# Designing a minibinder against a HEPN domain protein

A glutamate sits in the middle of this site, with hydrophobic side chains close by and more acidic ones toward either end. It belongs to a HEPN domain-containing protein from Chloroflexota, and facing it is an 84-residue minibinder. Every structure and change in binding described here comes from computation, with nothing measured.

The target sequence: MNKPGKLPEKTPQVWLHYAKGDLAVAEREINSESPVYHTICFLCQGAAEKFLKAYLIAQGWPLKKIHDITDLLKDCMSYDQAFEVLLPNGAILNEYITAGRYPSDLAFEMMGLAEAQEALQATREIRDAVIARISPQR

The starting binder: SAAARARKRRRFLPFEELMQRRFDRQVRNFIEEKAGSSGDLSPEDIAEVLEFVAERLAHFESALARMKEDLGLSDDDDDDDDDD

Predicted structure:
């Protein structure tokens, strides 16, 4: 069981691993019998953050405590302007960074199937852009 | 340059349409939630709907303003925009 006691390395592969995990849980949850759409949206936002950090670390970006998806995308744009097309994806996902700050029933009622589907699609597009640039196709 | 600004404006319009569809959906869903099966809104429900609409409109306008800034279309740039 016991892996070495070292801290996880700041490698793109570590960030991709966590990002893929968050997205996998979100993908499973949306297909469940009674999806918790708020949780799907949170996981999508978290996955996108980790995907973008994987790309940025691969470019030599010093790890920063940034959670705003649009700010991360703008940092990505300093290395590859093509990330500009994903700014709308960041705008959508940014609404879910603080969803847990408002535990009112109204907040949960507003996060339904449409919101979860949008969050998943936004995150999948970010995943694809990142994977293509970290792991070039043969 | 005018060409770069034109390309950025073409990216902004689809975003505006997306955000407007999201705003419309959220307002509709909130009204339907408050009305329930009865279809009736009490005066208290109406006040809540109006407050929700005001908050979502402010959020919608803020999201548009931020996207304009991120694309370099804002006249309110602090120092610089992305057009070289």
């Amino acid at each position: 069981m016991n892996k070495p006691g070292k801290l996880p390395e700041k490698t793109p592969q570590v960030w991709l691993h966590y990002a893929k995990g968050d997205l996998a849980v979100a993908e499973r949850e949306i297909n469940s019998e009674s999806p918790v759409y708020h949780t799907i949206c949170f996981l999508c936002q978290g996955a996108a953050e980790k995907f973008l950090k994987a790309y940025l670390i691969a470019q030599g970006w010093p790890l920063k405590k940034i959670h705003d998806i649009t700010d991360l995308l703008k940092d990505c744009m300093s290395y590859d302007q093509a990330f500009e097309v994903l700014l709308p994806n960041g705008a959508i996902l940014n609404e879910y960074i603080t969803a847990g700050r408002y535990p009112s029933d109204l907040a949960f009622e507003m996060m339904g199937l449409a919101e979860a589907q949008e969050a998943l699609q936004a995150t999948r597009e970010i995943r694809d852009a990142v994977i293509a640039r970290i792991s070039p196709q043969r | 340059s005018a060409a770069a600004r034109a390309r950025k404006r073409r990216r902004f319009l689809p975003f505006e349409e997306l955000m407007q569809r999201r705003f419309d959906r959220q307002v509709r869903n909130f009204i339907e939630e408050k009305a329930g099966s009865s279809g009736d809104l009490s005066p208290e429900d109406i006040a809540e709907v109006l407050e929700f609409v005001a908050e979502r409109l402010a959020h919608f306008e803020s999201a548009l303003a931020r996207m304009k800034e991120d694309l370099g279309l804002s006249d309110d740039d602090d120092d610089d925009d992305d057009d070289d």

That central glutamate is the target's Glu95, which pairs with the binder's Arg22 and Arg56. The binder's first helix runs from the target's Glu84 and Val85, past Pro88, Ala91 and Ile92, to Leu106, Met110, Glu115 and Glu118. Its second helix crosses Glu95 and reaches Asp68, Asp71, Lys74 and Leu87.

All mutations are in the binder. Each design is built from and compared with the current lead, initially the starting sequence.

## Around Glu95 and the acidic rim

Would you call Lys8Arg/Asn29Lys/Ala63Gln a gain or a loss? The prediction is a wash, so the current lead stays. Where the old side chains made little contact, Arg8 forms a salt bridge with the target's Glu84, Lys29 reaches Met110 and Glu115, and Gln63 hydrogen-bonds to Glu95. The binder's Arg11 meanwhile slips off Val85. Exposed polar contacts may barely repay the cost of displacing water.

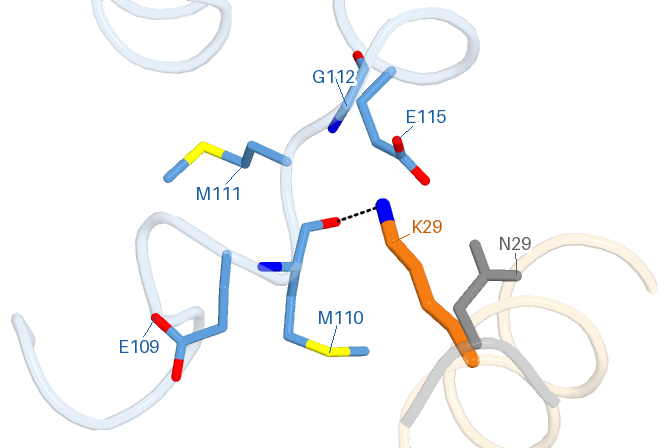
Asn29Lys near the target's Met110 and Glu115, with the old side chain in gray, the new one in orange and target residues in blue. Throughout, dashed lines are the polar contacts of just the one model drawn; the text counts only contacts that most of the models share.

Is Phe52Tyr/Arg56Tyr/Arg66Gln expected to raise or lower affinity? It is expected to lower it sharply, and is dropped. Tyr52 only grazes the target's Met110, while Tyr56 gives up the salt bridge to Glu95 and Gln66 loses hold of Asp68, Thr70 and Asp71. The binder's Arg22 also parts from Glu95. Removing positive charge opposite so much acid is the likely problem, though the blame cannot be divided.

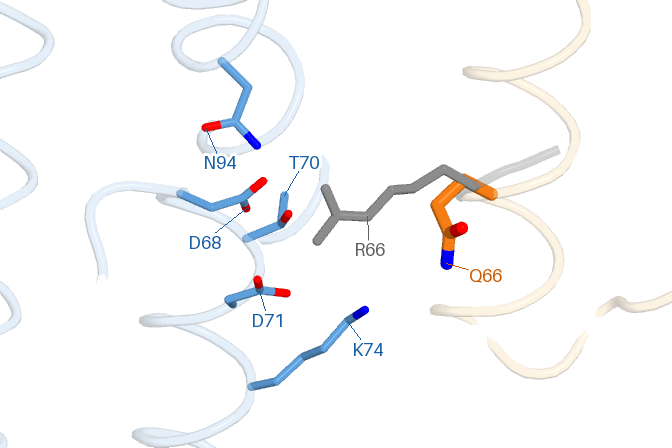
Arg66Gln beside the target's Asp68, Thr70 and Asp71.

Should Arg56Glu go into affinity maturation? No, it seems to undermine binding badly in the model. Arg56 pairs with the target's Glu95, whereas Glu56 finds no lasting partner. Reversing the charge probably turns attraction into repulsion, and a distant salt bridge between the binder's Arg11 and Glu84 disappears too.

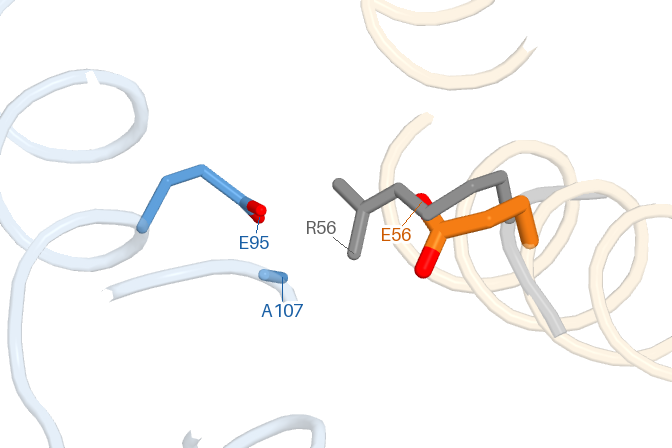
Arg56Glu with the target's Glu95 and Ala107.

Is Lys8Arg alone a gain or a loss? Seemingly neither in the prediction, and it is not kept. Lys8 only brushes the target's Glu84, while the longer arginine lies against it and forms a salt bridge. That pairing at the edge of the site apparently adds little.

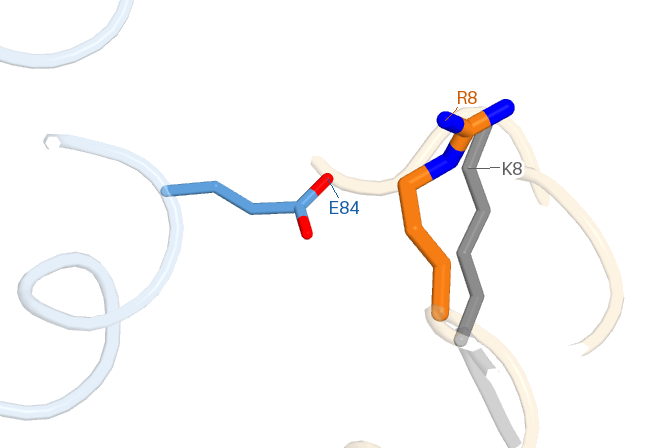
Lys8Arg next to the target's Glu84.

## From Leu87 across to Met110

What is Met67Arg expected to do to affinity? Reduce it greatly, which rules it out. Met67 rests on the target's Leu87 and Pro88. Arginine keeps only Leu87, and the binder's Leu71 comes away from Glu84. A charged group is probably a poor match for this nonpolar patch.

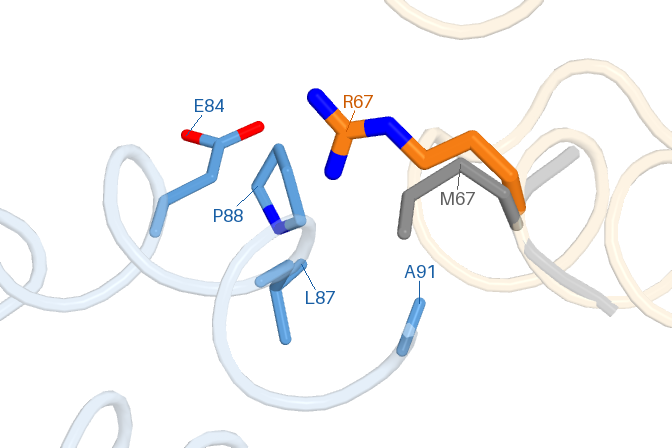
Met67Arg by the target's Leu87 and Pro88.

Does Met19Lys/Phe30Val/Glu33Asn deserve a place in the next round? No, modelled binding weakens. Previously unengaged, position 19 now forms a salt bridge with the target's Glu95. Val30 keeps the phenylalanine's partners, Leu106 and Met110, and adds Glu109, while Asn33 turns a glancing contact with Glu109 into a hydrogen bond to its backbone. The added contacts do not explain the loss, though valine may cover the surface less fully than an aromatic ring.

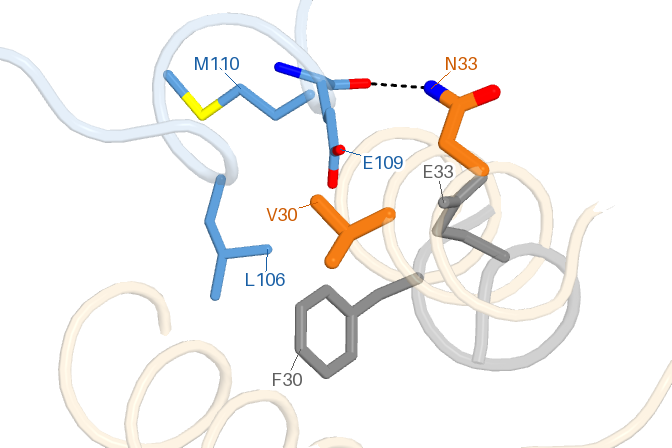
Phe30Val and Glu33Asn near the target's Leu106, Glu109 and Met110.

In your view, does Asp70Gly help or hurt? It is predicted to hurt severely, and is discarded. Asp70 lies against the target's Lys74 and forms a salt bridge with it. With glycine, the model cannot place the binder reliably, so there are no new contacts to read. Losing the charge pair and loosening the helix could both contribute.

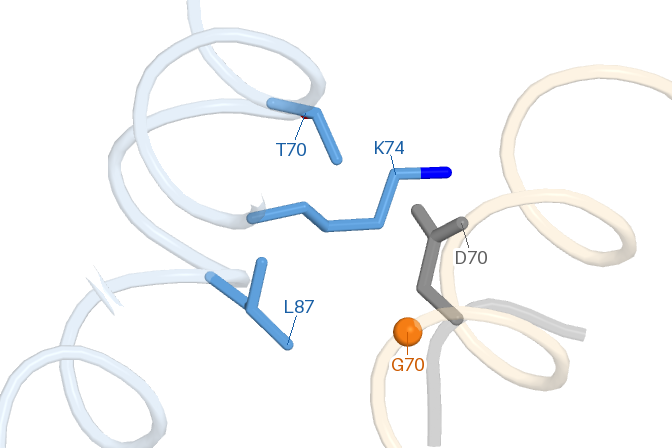
Asp70Gly with the target's Thr70, Lys74 and Leu87.

Is Gln26Asn expected to enhance affinity or reduce it? Expected to reduce it, so glutamine stays. Gln26 lightly touches the target's Glu95, Met110 and Glu115, while the shorter asparagine settles on Leu106. Elsewhere the binder's Arg66 ends up near the like-charged Lys74. That shift, or asparagine's weaker preference for helices, might account for the cost.

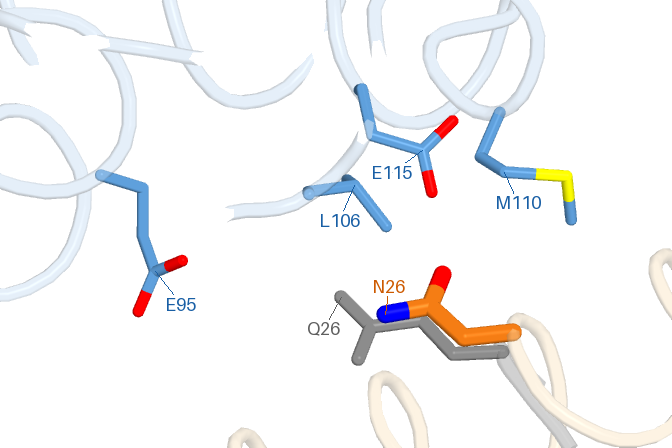
Gln26Asn among the target's Glu95, Leu106, Met110 and Glu115.

Should Arg11Met/Arg56Gln/Met67Phe be carried forward? No, it appears to weaken computed binding. Met11 trades the salt bridge to the target's Glu84 and the contact with Val85 for packing against Glu84 and Pro88. Phe67 adds Ala91 to Leu87 and Pro88, but Gln56 abandons Glu95, and the binder's Arg22 loses its bridge to Glu118. Given the earlier results at position 56, that mutation is a suspect, though it is not isolated here.

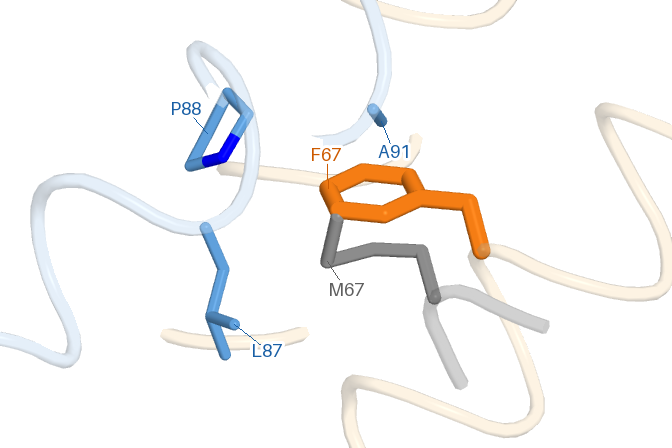
Met67Phe against the target's Leu87, Pro88 and Ala91.

Where would you put Glu33Met/Ile46Gln/Arg66Lys, gain or loss? The model puts it about level with the current lead, which stands. Met33 packs against the target's Met110, where glutamate only skimmed Glu109, and position 46 stays clear of the target. Lys66 keeps the salt bridge to Asp71 but lets go of Asp68 and Thr70. Either positive side chain may serve here, unless the mutations offset one another.

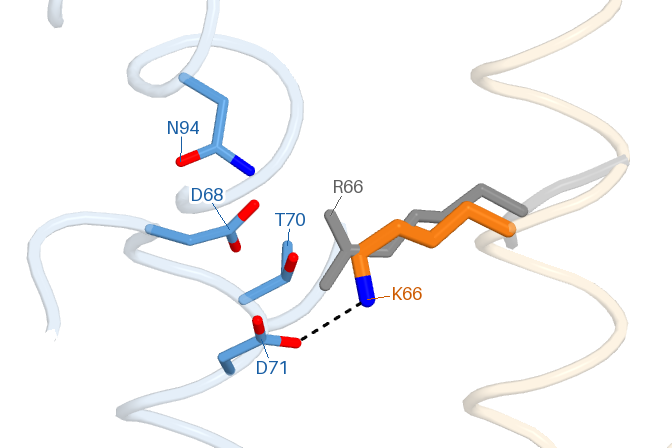
Arg66Lys near the target's Asp68, Thr70 and Asp71.

## Along the first helix

Is Arg11Ile expected to strengthen or weaken binding? Expected to strengthen it, and this design becomes the current lead. Isoleucine gives up the salt bridge to the target's Glu84 but still packs against that residue and Val85, and adds Pro88. The binder's Lys8 takes over the charge pairing. A compact, branched hydrophobic side chain seems to suit this spot. Methionine reached Pro88 too, but missed Val85 and came with other mutations.

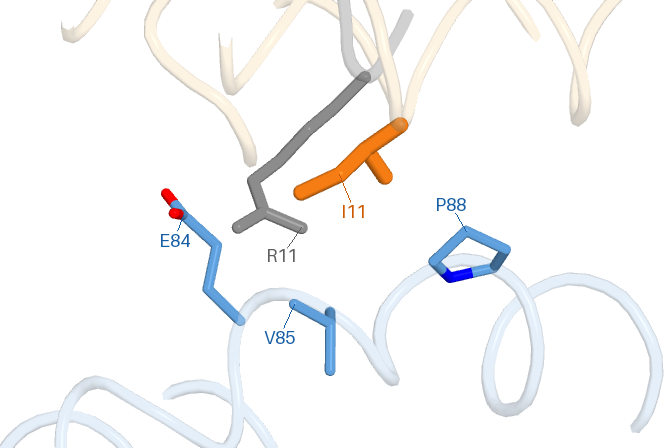
Arg11Ile with the target's Glu84, Val85 and Pro88.

Should Gln26His/Ile31Thr/Glu33Met go into the maturation round? Yes, it seems to boost predicted binding, and joins Ile11 in the new current lead. Position 26, which rests on the target's Leu106 in the Ile11 design, now hydrogen-bonds to Glu115. Met33 turns a faint contact with Met110 into hydrophobic packing, and position 31 stays off the target. His26 is a plausible contributor, since Met33 appeared earlier without a net gain, but no design separates the three.

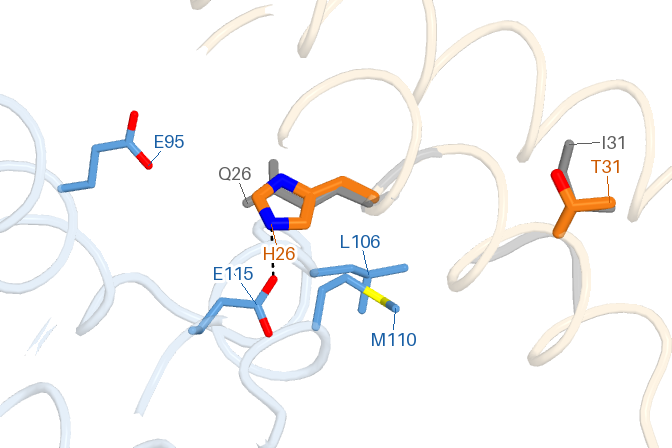
Gln26His and Ile31Thr, shown with the target's Leu106, Met110 and Glu115.

On this background, is Lys8Arg a gain or a loss? Seemingly a wash in the model, so lysine remains. Lys8 pairs with the target's Glu84, while Arg8 makes no lasting contact and the binder's Arg7 leans on Glu84 instead. Gaining this salt bridge earlier and losing it now both make little difference, suggesting it is dispensable.

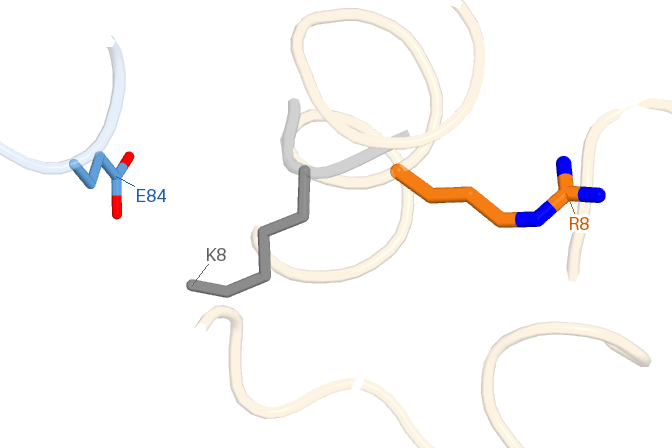
Lys8Arg and the target's Glu84.

Which way is Lys8Met/Phe15Met/Phe30Ile expected to move affinity? Steeply down, and it is set aside. Met8 leaves the target's Glu84, Met15 adds Leu87 to Pro88 and Ala91, and Ile30 still meets Leu106 and Met110. But the whole binder shifts, pulling its Ile11 off Val85 and Pro88 and its His26 away from Glu115. The aromatic rings may help set how the helix sits, although neither is tested alone.

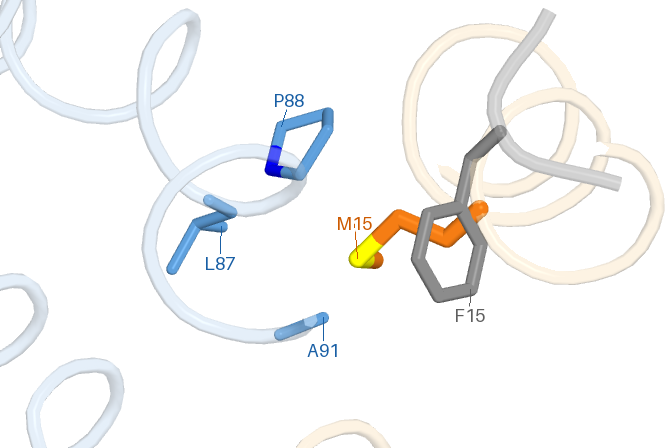
Phe15Met by the target's Leu87, Pro88 and Ala91.

## Near Glu118 and Lys74, and away from the target

Is Val53Thr worth including? It is optional, as predicted binding seems unaffected, and the current lead keeps valine. Neither side chain makes lasting contact with the target from this point on the second helix, and their similar shapes probably make the swap easy.

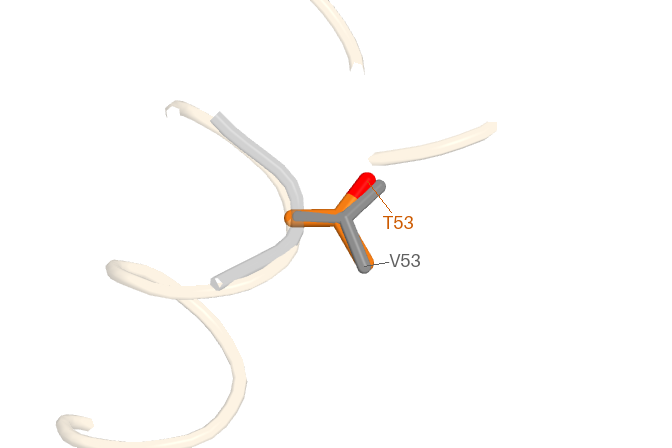
Val53Thr, with no target residue close enough to draw.

Would you count Arg25Asn as a gain or a loss? It is a predicted loss, and is not adopted. Arg25 lies over the target's Ala114 and forms salt bridges with Glu115 and Glu118. Short, neutral asparagine reaches none of them, and the neighbouring His26 loses its hydrogen bond. This acidic corner seems to call for length and positive charge.

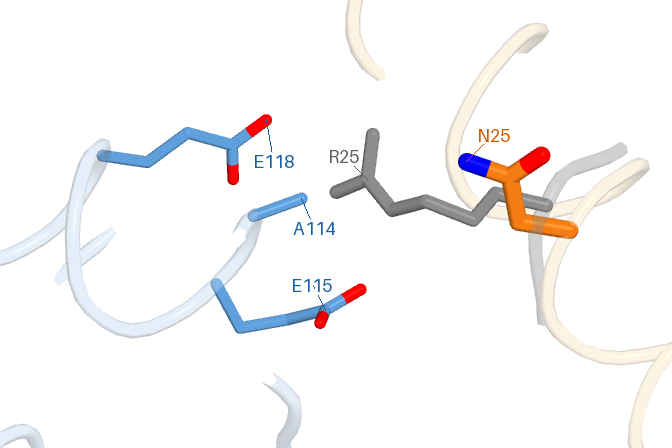
Arg25Asn with the target's Ala114, Glu115 and Glu118.

Is Arg22Phe/Glu55Leu/Asp70Glu expected to enhance or reduce affinity? Expected to reduce it heavily, so the current lead holds. Phe22 still packs against the target's Ile92 and Glu118 and touches Tyr96, but cannot reproduce arginine's salt bridges to Glu95 and Glu118 or its hydrogen bond to Tyr96. Leu55, at a previously unengaged position, just brushes Ser104. Glu70 spreads over Thr70, Lys74 and Leu87, but loses the Lys74 salt bridge and approaches the like-charged Asp71. Either broken charge pairing could be responsible.

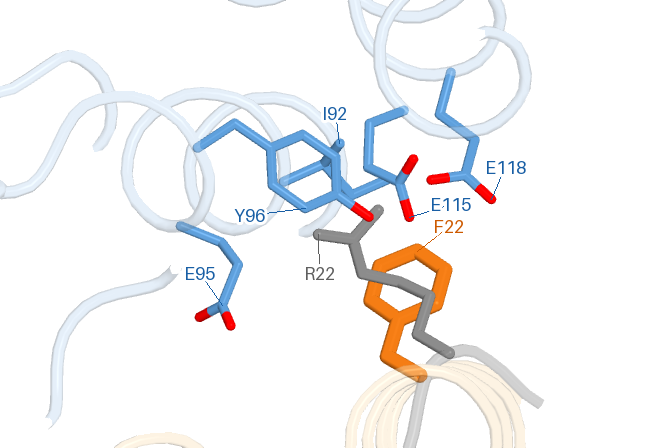
Arg22Phe among the target's Ile92, Glu95, Tyr96 and Glu118.

Should Glu16Leu go forward? No, it seems to damage modelled binding severely. Glu16, on the first helix, has no lasting contact with the target, yet with leucine the model finds no dependable binding position. The contacts offer no explanation, though an effect on the binder's own fold is possible.

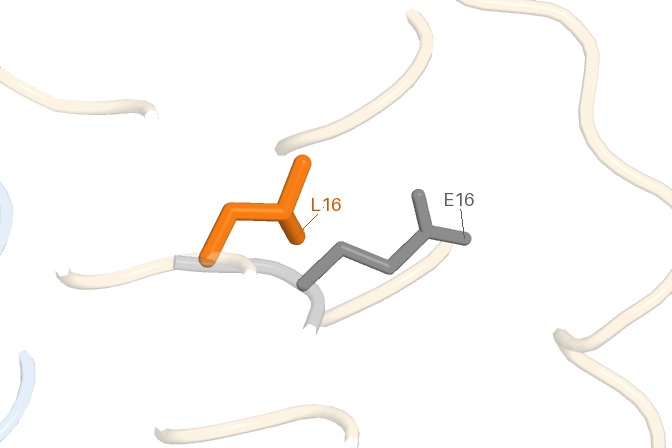
Glu16Leu laid onto the earlier design's pose, with no target residue close enough to draw.

Is Lys8Arg/Leu18Phe/Asp70Gly a gain or a loss, would you say? The prediction is a loss, and the current lead is unchanged. Arg8 leaves the target's Glu84 to the binder's Arg7. Phe18 keeps leucine's contact with Ile92 and extends to Glu118, on which the binder's Arg22 no longer packs. The complex holds a pose with Gly70 this time, but the Lys74 salt bridge is gone. Glycine is the likeliest cause, given its effect alone.

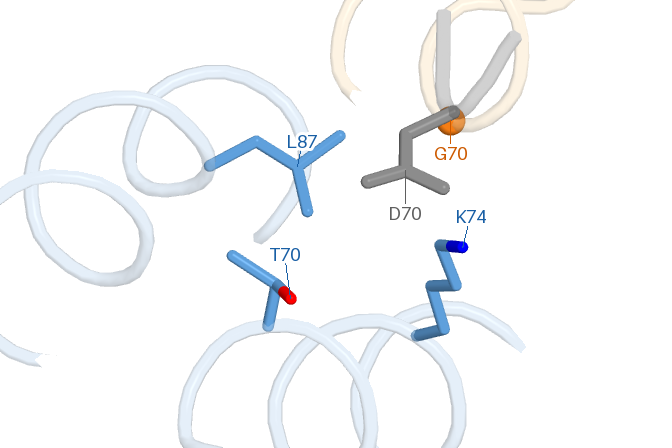
Asp70Gly near the target's Thr70, Lys74 and Leu87.

## What this target wants

The best design carries Arg11Ile/Gln26His/Ile31Thr/Glu33Met. It is predicted to bind far better than the starting binder, with a confidently modelled interface.

Its sequence: SAAARARKRRIFLPFEELMQRRFDRHVRNFTEMKAGSSGDLSPEDIAEVLEFVAERLAHFESALARMKEDLGLSDDDDDDDDDD

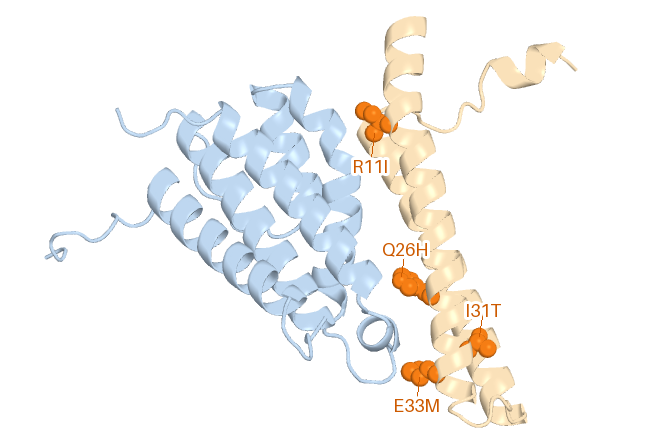
The whole final complex, with the target in pale blue, the binder in pale orange and side chains that differ from the start as orange spheres.

The predictions favor long, positive side chains opposite the target's acids: Arg56 for Glu95, Arg25 for Glu115 and Glu118, and, on less direct evidence, Arg22 for Glu95 and Glu118. At binder position 66, arginine or lysine seems able to serve the Asp68 and Asp71 patch. The target's Lys74 asks for the opposite charge, and both replacements tried for the binder's Asp70 appear only in designs predicted to be weaker.

Between these charges, the predictions favor hydrophobic packing. The binder's Ile11 covers Val85 and Pro88, Phe15 meets Pro88 and Ala91, Leu18 meets Ile92, and Met67 rests on Leu87 and Pro88. Phe30 lies over Leu106 and Met110, with Met33 alongside and His26 bonding to Glu115, though those two are supported only together with Thr31.

The model disfavors acid at binder position 56, arginine at 67, glycine at 70, asparagine at 25 or 26 and leucine at 16, and gives reason for caution about replacing Phe15 or Phe30. Extra polar contacts at the rim bring little predicted benefit, so preserving the central charge pairs and fitting the nonpolar surface closely looks the better course.